Nanobody design against a Weaselvirus phosphohydrolase

Target, the Weaselvirus phosphohydrolase: MSYLWNYAGTDRHYHTFEHIGQMITDLHKYFPEYAEDQVLKDAIMYHDCIYKADSESGYNEEQSFLAAVEELGISEHSGKYSEIKGLILITHKHENPVTLKQKIMIDLDLAGLASDNYVKNSVAIRKEYHMFSDELWLLGRQAFLNKFINRKIYQTELGCELWETRAKLNLADELVHIERKLFKTKG

Starting nanobody, numbered sequentially along the chain: EVQLLESGGGLVQPGGSLRLSCAASGRISDLLAMAWFRQAPGKERELVSEIFRGGGINYADSVKGRFTISRDNSKNTLYLQMNSLKPEDTAVYYCNAVLADYFSLSSYWGQGTLVTVSS

Here is the predicted structure of the unmutated complex.
């Protein structure tokens, strides 16, 4: 069975076909000159196909890349191999892109931070990380929010124009809630 | 990126004691918590005890008063002192470390160390 069926798994609440579909929709809407770029589309389709919340840093992206190579029959000696690797692995940390396609991949993957669905998405991600205690979740989420609030999030000019301000407002709102919860648990 | 190496398991009689160790190495600057888990044959892995970066400690009800978790920050080593051992404590014991990562958390596990409590 294809690795893409993992998006329909009962453990998937945020990393679903809906996430992939939204990225494809945004690709066509905002970056139409790349809408028929097959390597970029393949990277989008496969980038979260392996997703274990209780894993080592970078594991999911590396395994998703390997799954794409296997299913798409990509020769390890091809330019497609190097390009799709860069596009999938960049979604681990979303920083230091070296190509325009990598910038687009980052911005599409992070567009949801600016969404009206931000809170719904955060709840969905919490469900995927259900094996961690509330205290660990809050500490890890606080660290994530602080990193992204303090950096440039989007890498294309258009992504910054469309999403940067709203994403930072959403992140700041969640950080206030997280810190209030952490303060109450410390008593 | 983080490696965890457990030691100290073995065979012990009921009522006996063991001390488990877990040496952590690698990039641990974002460490949020360390824990001991155990898995008995045919059972799911369960939390035994955890210690948070800030010093908070939790124990499973089944081990309270018998087990003590501690950490030596100078050696980056986690310990579990297990006293008054019972046959139901027989399991493979795993060290776990949870770190802050992009989007939330990452988790690292040791290879496990077997504890057998048998007369």
């Amino acid at each position: 069975m294809s690795y893409l069926w993992n998006y329909a798994g009962t453990d998937r609440h945020y990393h679903t076909f809906e996430h992939i579909g939204q990225m494809i929709t945004d690709l066509h809407k905002y970056f139409p000159e790349y809408a028929e770029d097959q390597v970029l589309k393949d990277a989008i389709m496969y980038h979260d196909c392996i997703y274990k919340a209780d894993s080592e840093s970078g594991y999911n992206e590396e395994q998703s890349f390997l799954a794409a190579v296997e299913e798409l029959g990509i020769s390890e000696h091809s330019g497609k191999y190097s390009e799709i690797k860069g596009l999938i692995l960049i979604t681990h940390k979303h920083e230091n892109p070296v190509t325009l396609k990598q910038k687009i991949m980052i911005d599409l993957d992070l567009a949801g931070l600016a969404s009206d669905n931000y809170v719904k998405n955060s709840v969905a991600i919490r469900k995927e990380y259900h094996m961690f205690s509330d205290e660990l979740w809050l500490l890890g989420r606080q660290a994530f929010l602080n990193k992204f609030i303090n950096r440039k999030i989007y890498q294309t000019e258009l992504g910054c124009e469309l999403w940067e301000t709203r994403a930072k407002l959403n992140l700041a709102d969640e950080l206030v809630h997280i810190e209030r919860k952490l303060f109450k648990t410390k008593g | 990126e983080v490696q965890l190496l457990e030691s100290g398991g073995g065979l012990v009689q009921p009522g006996g004691s063991l001390r488990l160790s877990c040496a952590a190495s690698g990039r641990i600057s974002d460490l949020l918590a360390m824990a001991w888990f155990r898995q008995a044959p045919g059972k799911e892995r369960e939390l035994v005890s955890e210690i948070f970066r800030g010093g908070g400690i939790n124990y499973a009800d089944s081990v309270k008063g018998r087990f003590t978790i501690s950490r030596d920050n100078s050696k980056n080593t986690l310990y579990l002192q297990m006293n008054s051992l019972k046959p139901e404590d027989t399991a493979v014991y795993y060290c776990n470390a949870v770190l802050a990562d992009y989007f939330s958390l990452s988790s690292y596990w040791g290879q496990g160390t077997l504890v057998t409590v048998s007369s």

Every structure and outcome here came from prediction, and no binding was measured.

1. The double swap F103L and S106G came out far behind the starting design in the prediction. In the binder's CDR3, Phe103 had rested against target His94, Leu110 and Phe144, and Ser106 against target Glu56 and Ser57. The variant could not be placed reliably. Leucine may have filled the hydrophobic site less well, or glycine may have loosened the loop, but the two effects could not be separated.

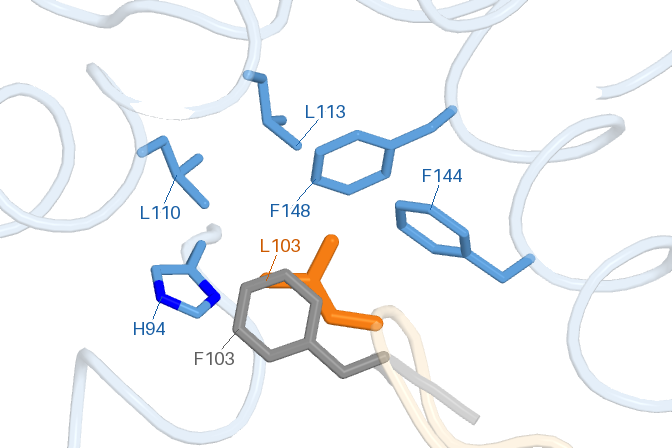
F103L near target His94, Leu110 and Phe144, with the old side chain gray, the new one orange and target residues blue, as in all the close-ups. Each close-up shows one of several predicted models, with close polar atoms joined by dashes; the discussion ignores those that don't recur across predictions.

2. With D101H, the prediction put the design far behind the start. Asp101 in CDR3 had touched target Ser57 and hydrogen-bonded to it, whereas the histidine variant had no dependable binding mode. A bulkier ring without the negative charge was probably a poor substitute for the carboxylate beside this polar loop.

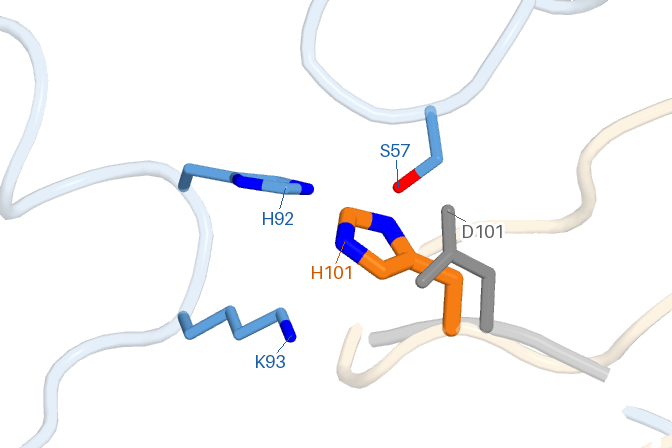
D101H beside target Ser57, His92 and Lys93.

3. Y108W also fell far behind. Binder Tyr108, late in CDR3, had lain against target Glu56 and made a hydrogen bond to the backbone of Ser57. With tryptophan the modelled complex became uncertain. The larger ring lacks tyrosine's hydroxyl, so aromatic character alone was apparently not enough.

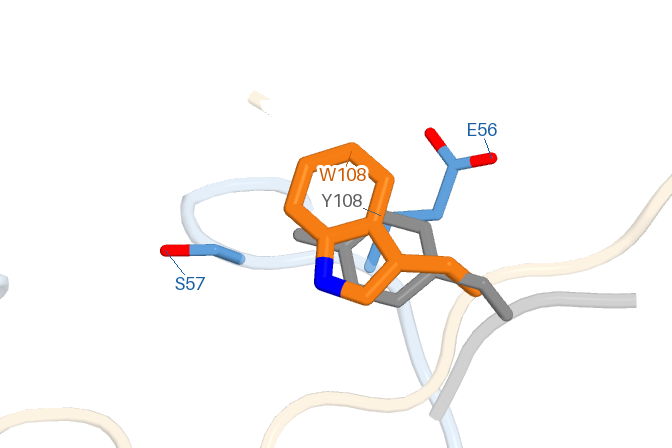
Y108W next to target Glu56 and Ser57.

4. Together, V98W and F103Y came out behind the start. Val98 in CDR3 had sat against target Phe132 and Leu136, and Phe103 against His94, Leu110 and Phe144. No trustworthy pose emerged to show what replaced those contacts. Tryptophan might have crowded the first site, and tyrosine might have buried a hydroxyl in the second.

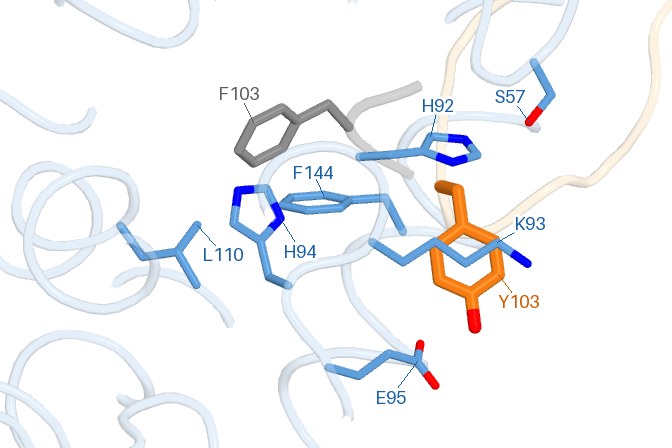
F103Y, with the variant laid onto the earlier design's pose, near target His94, Leu110 and Phe144.

5. Pairing L32N with S107Y left the design far behind in the prediction. Leu32 in CDR1 had made a hydrophobic contact with target Leu139. Ser107 in CDR3 had hydrogen-bonded to target Asp54, touched Phe132 and paired its backbone with that of Ser55. The variant's position was unresolved. Either a polar amide against leucine or a large ring beside the backbone pairing could have been responsible.

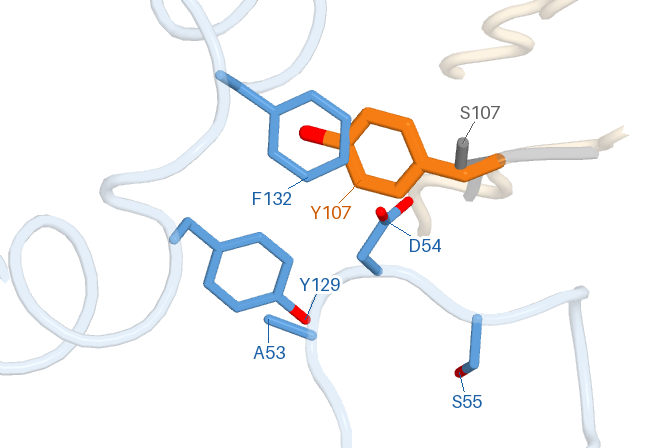
S107Y, with the variant laid onto the earlier design's pose, beside target Asp54, Ser55 and Phe132.

6. G54D with L105M came out ahead and became the current lead. Position 54 in the binder's CDR2 had no persistent contact as either glycine or aspartate. In CDR3, Met105 kept leucine's contacts with target Phe132, Leu136 and Gly140 and also reached Trp137. Elsewhere, binder Asp101 gained a hydrogen bond to target His92, while Ser107 lost touch with Phe132. Methionine's longer reach was a plausible source of the gain, although this step did not isolate it.

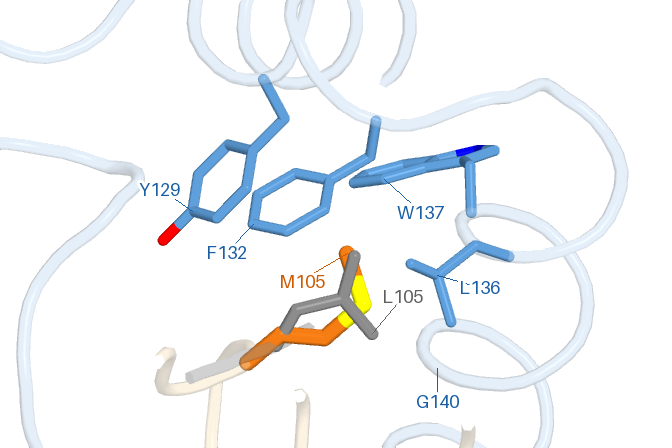
L105M among target Tyr129, Phe132, Leu136, Trp137 and Gly140.

7. F103M, made on that lead, moved ahead in the prediction and was kept. Binder Phe103 had been touching target His94, Leu110, Leu113 and Phe144. Methionine gave up Leu113 in this model, held the others and added Phe148, while binder Asp54 came against target Lys186. The site evidently did not need a ring. A flexible, unbranched hydrophobic chain may have followed its contours better, which would also fit the earlier leucine and tyrosine results, though both came with a second swap.

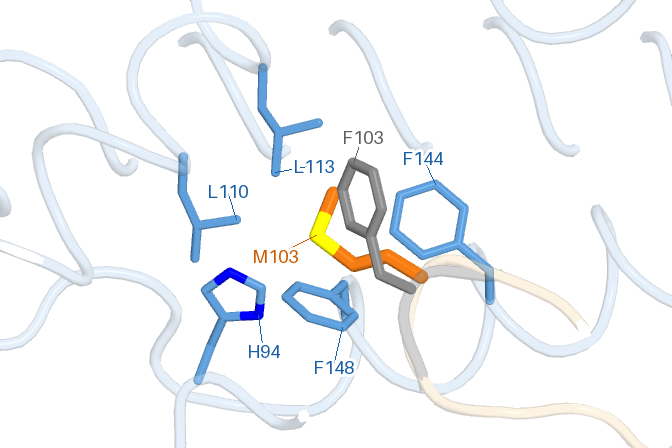
F103M among target His94, Leu110, Leu113, Phe144 and Phe148.

8. D54F came out behind the current lead. The binder's Asp54 had formed a salt bridge with target Lys186, despite lying near the like-charged Glu135. Phenylalanine found no lasting partner, and binder Leu32 lost its contact with target Gly140. A large hydrophobic ring seemed ill suited to this charged edge of the interface.

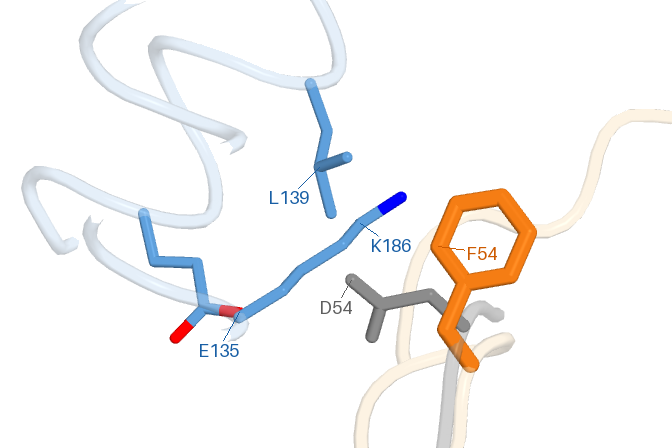
F54 replacing the binder's aspartate in D54F, near target Glu135, Leu139 and Lys186.

9. The prediction placed F52W far behind. Phe52 in CDR2 had rested on a target helix, against Glu135, Leu136 and Leu139, and the tryptophan variant could not be docked with any certainty. Since both residues are aromatic and largely hydrophobic, the size or shape of the indole was the likelier problem.

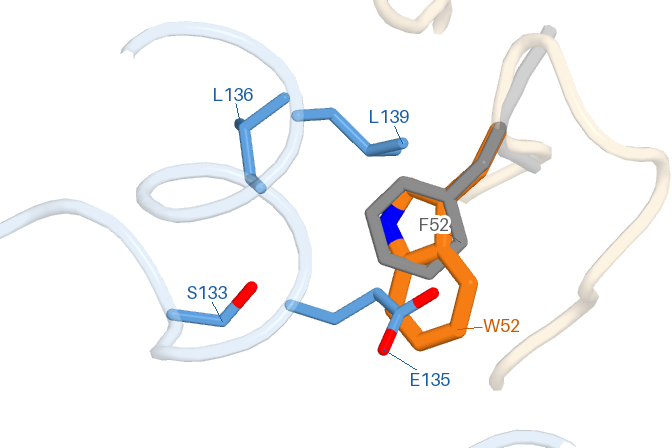
F52W beside target Glu135, Leu136 and Leu139.

10. Y102R likewise ended far behind the current lead. Tyr102 in CDR3 had lain against target Lys93, Glu95 and Lys147; with arginine, no reliable arrangement was found. A ring can pack along the aliphatic stems of lysines, whereas arginine would bring another positive charge to them, which may have outweighed any attraction to Glu95.

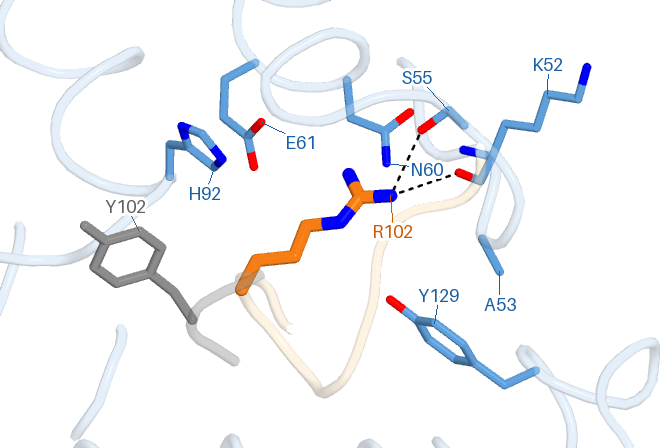
Y102R, with target residues including Lys52, Glu61, His92 and Tyr129.

11. A100V came out far behind in the prediction. Ala100 in CDR3 had only grazed target Ala143, and valine made fuller contact with it. However, binder Met105 lost target Tyr129 and Leu136, and binder Asp54 lost Lys186. The branched side chain may have acted as a wedge, improving its own contact while displacing others.

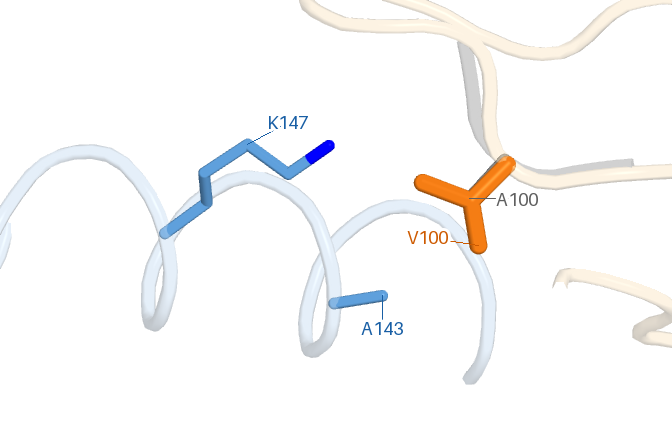
A100V next to target Ala143 and Lys147.

12. The combination of A33I and Y108S dropped far behind. Ala33 in CDR1 had touched target Leu136, and Tyr108 had supplied the Glu56 contact and the hydrogen bond to the Ser57 backbone. The variant had no well-defined pose. Serine was probably too short to stand in for tyrosine, and isoleucine may have crowded Leu136, but neither could be blamed alone.

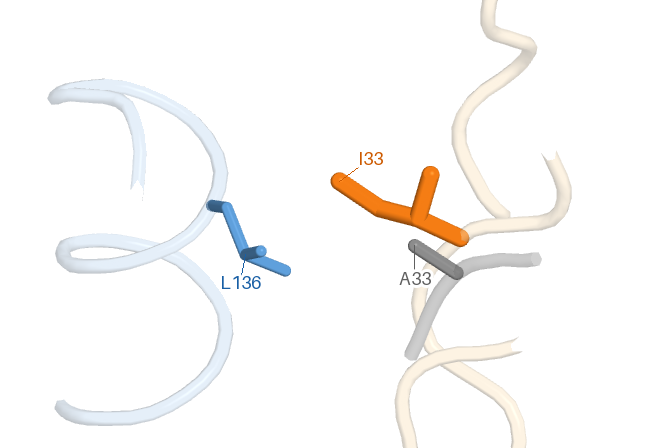
A33I beside target Leu136.

13. S107T came out ahead and became the current lead. Like serine, binder Thr107 lay against target Asp54 and paired its backbone with Ser55, though a backbone hydrogen bond to Glu56 disappeared. Binder Tyr102 gained target Phe148, and Met105 lost Leu136. These exchanges did not clearly explain the gain. Threonine's branching favors an extended backbone and may have steadied the pairing.

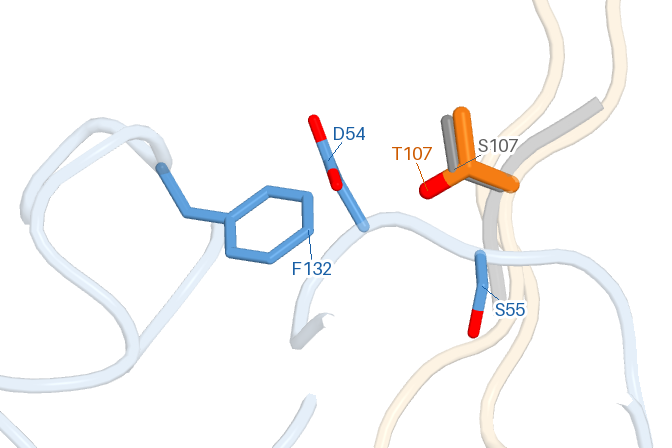
S107T near target Asp54, Ser55 and Phe132.

14. A33N and S106A together put the design ahead again in the prediction, and both were carried forward. Binder Asn33 sat more firmly against target Leu136, which alanine had only brushed in the preceding lead. Ala106 kept serine's contact with target Ser57 but not with Glu56. Arg27 in CDR1 gained a hydrogen bond to Ser57, while Tyr102 lost its hydrogen bond to Glu95 and its contact with Phe148. The hydroxyl at 106 was evidently dispensable in this setting, but the credit could not be divided between the swaps.

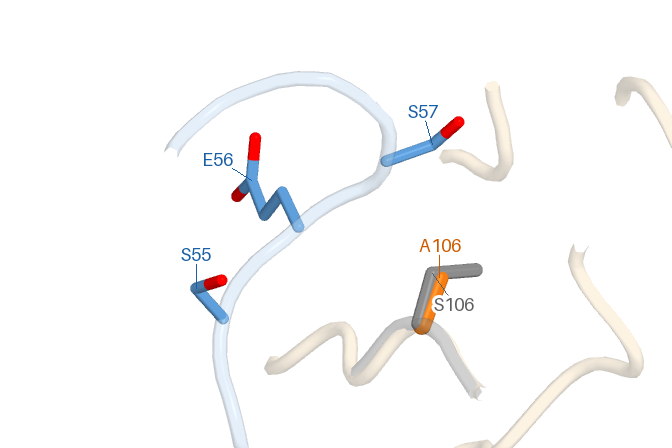
S106A beside target Ser55, Glu56 and Ser57.

15. N33I with D101N came out far behind the current lead. Binder Asn33 had touched target Leu136, and Asp101 had been hydrogen-bonded to both Ser57 and His92. The variant's placement was again unreliable. Asparagine keeps aspartate's size but not its charge, so the result agreed with D101H in suggesting a need for the carboxylate. Isoleucine at 33, however, had also appeared in an earlier losing pair and could have contributed.

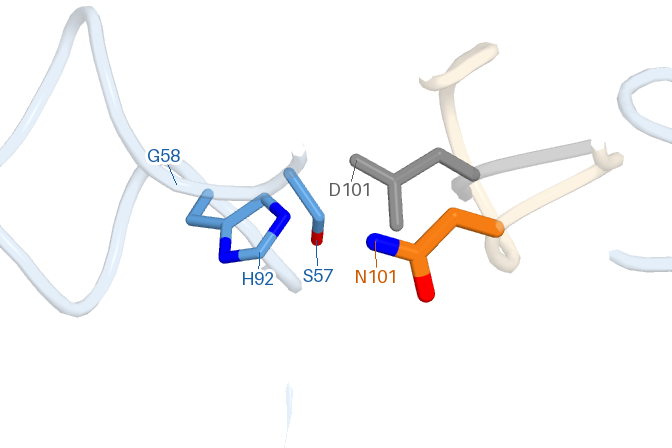
D101N, with the variant laid onto the earlier design's pose, near target Ser57, Gly58 and His92.

16. D54T came out about level with the current lead, which was retained. The binder's Asp54 had touched target Lys186 while sitting close to Glu135. Threonine only skimmed Leu139 and Lys186, and binder Tyr102 lost its contact with target Glu95. Giving up attraction to the lysine may have been offset by relief of repulsion from the glutamate. A negative charge did not appear essential here.

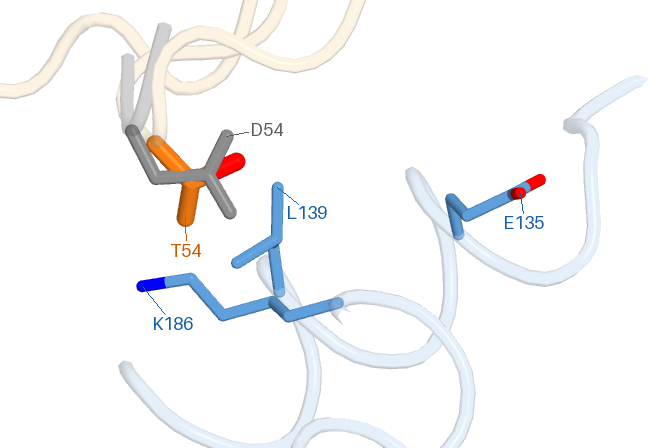
D54T near target Glu135, Leu139 and Lys186.

The best design was the one from step 14, carrying A33N, G54D, F103M, L105M, S106A and S107T. It came out far ahead of the start in the prediction, with a confidently modelled interface.

Final nanobody: EVQLLESGGGLVQPGGSLRLSCAASGRISDLLNMAWFRQAPGKERELVSEIFRDGGINYADSVKGRFTISRDNSKNTLYLQMNSLKPEDTAVYYCNAVLADYMSMATYWGQGTLVTVSS

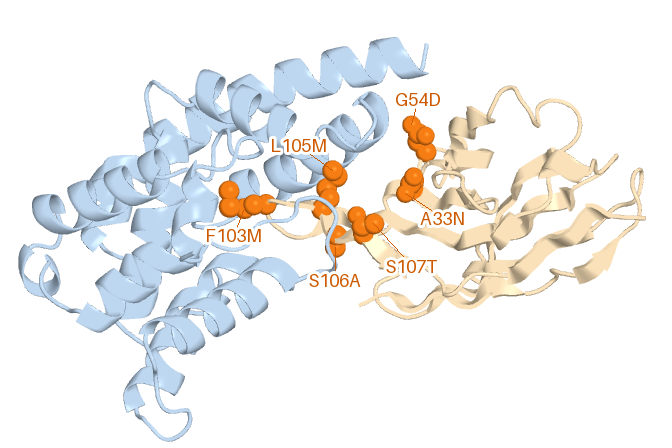
The final complex, with the target pale blue, the binder pale orange and the side chains that differ from the start as orange spheres.

Against this target, the predictions favored a CDR3 that combined flexible hydrophobic side chains with close polar contacts. Methionine at binder position 103 suited the site formed by target His94, Leu110, Leu113, Phe144 and Phe148, and methionine at 105 lay against Tyr129, Phe132, Trp137 and Gly140. Binder Leu32, Asn33, Phe52 and Val98 covered the neighboring surface around target Leu136. Along the target loop from Asp54 to Ser57, the preferred binder residues were aspartate at 101, which also bonded to His92, a small residue at 106, threonine at 107 with its backbone paired to Ser55, and tyrosine at 108, with Arg27 adding a hydrogen bond. Tyrosine was favored at 102, between the target's lysines, and binder position 54 accepted either aspartate or threonine.

The predictions mostly argued against added bulk: tryptophan at 52 or 108, phenylalanine at 54, histidine at 101 and even valine at 100. They also disfavored arginine at 102. Asparagine at 32 or 101, isoleucine at 33, tryptophan at 98, leucine or tyrosine at 103, glycine at 106, tyrosine at 107 and serine at 108 came out behind only in pairs, so the case against each was less certain.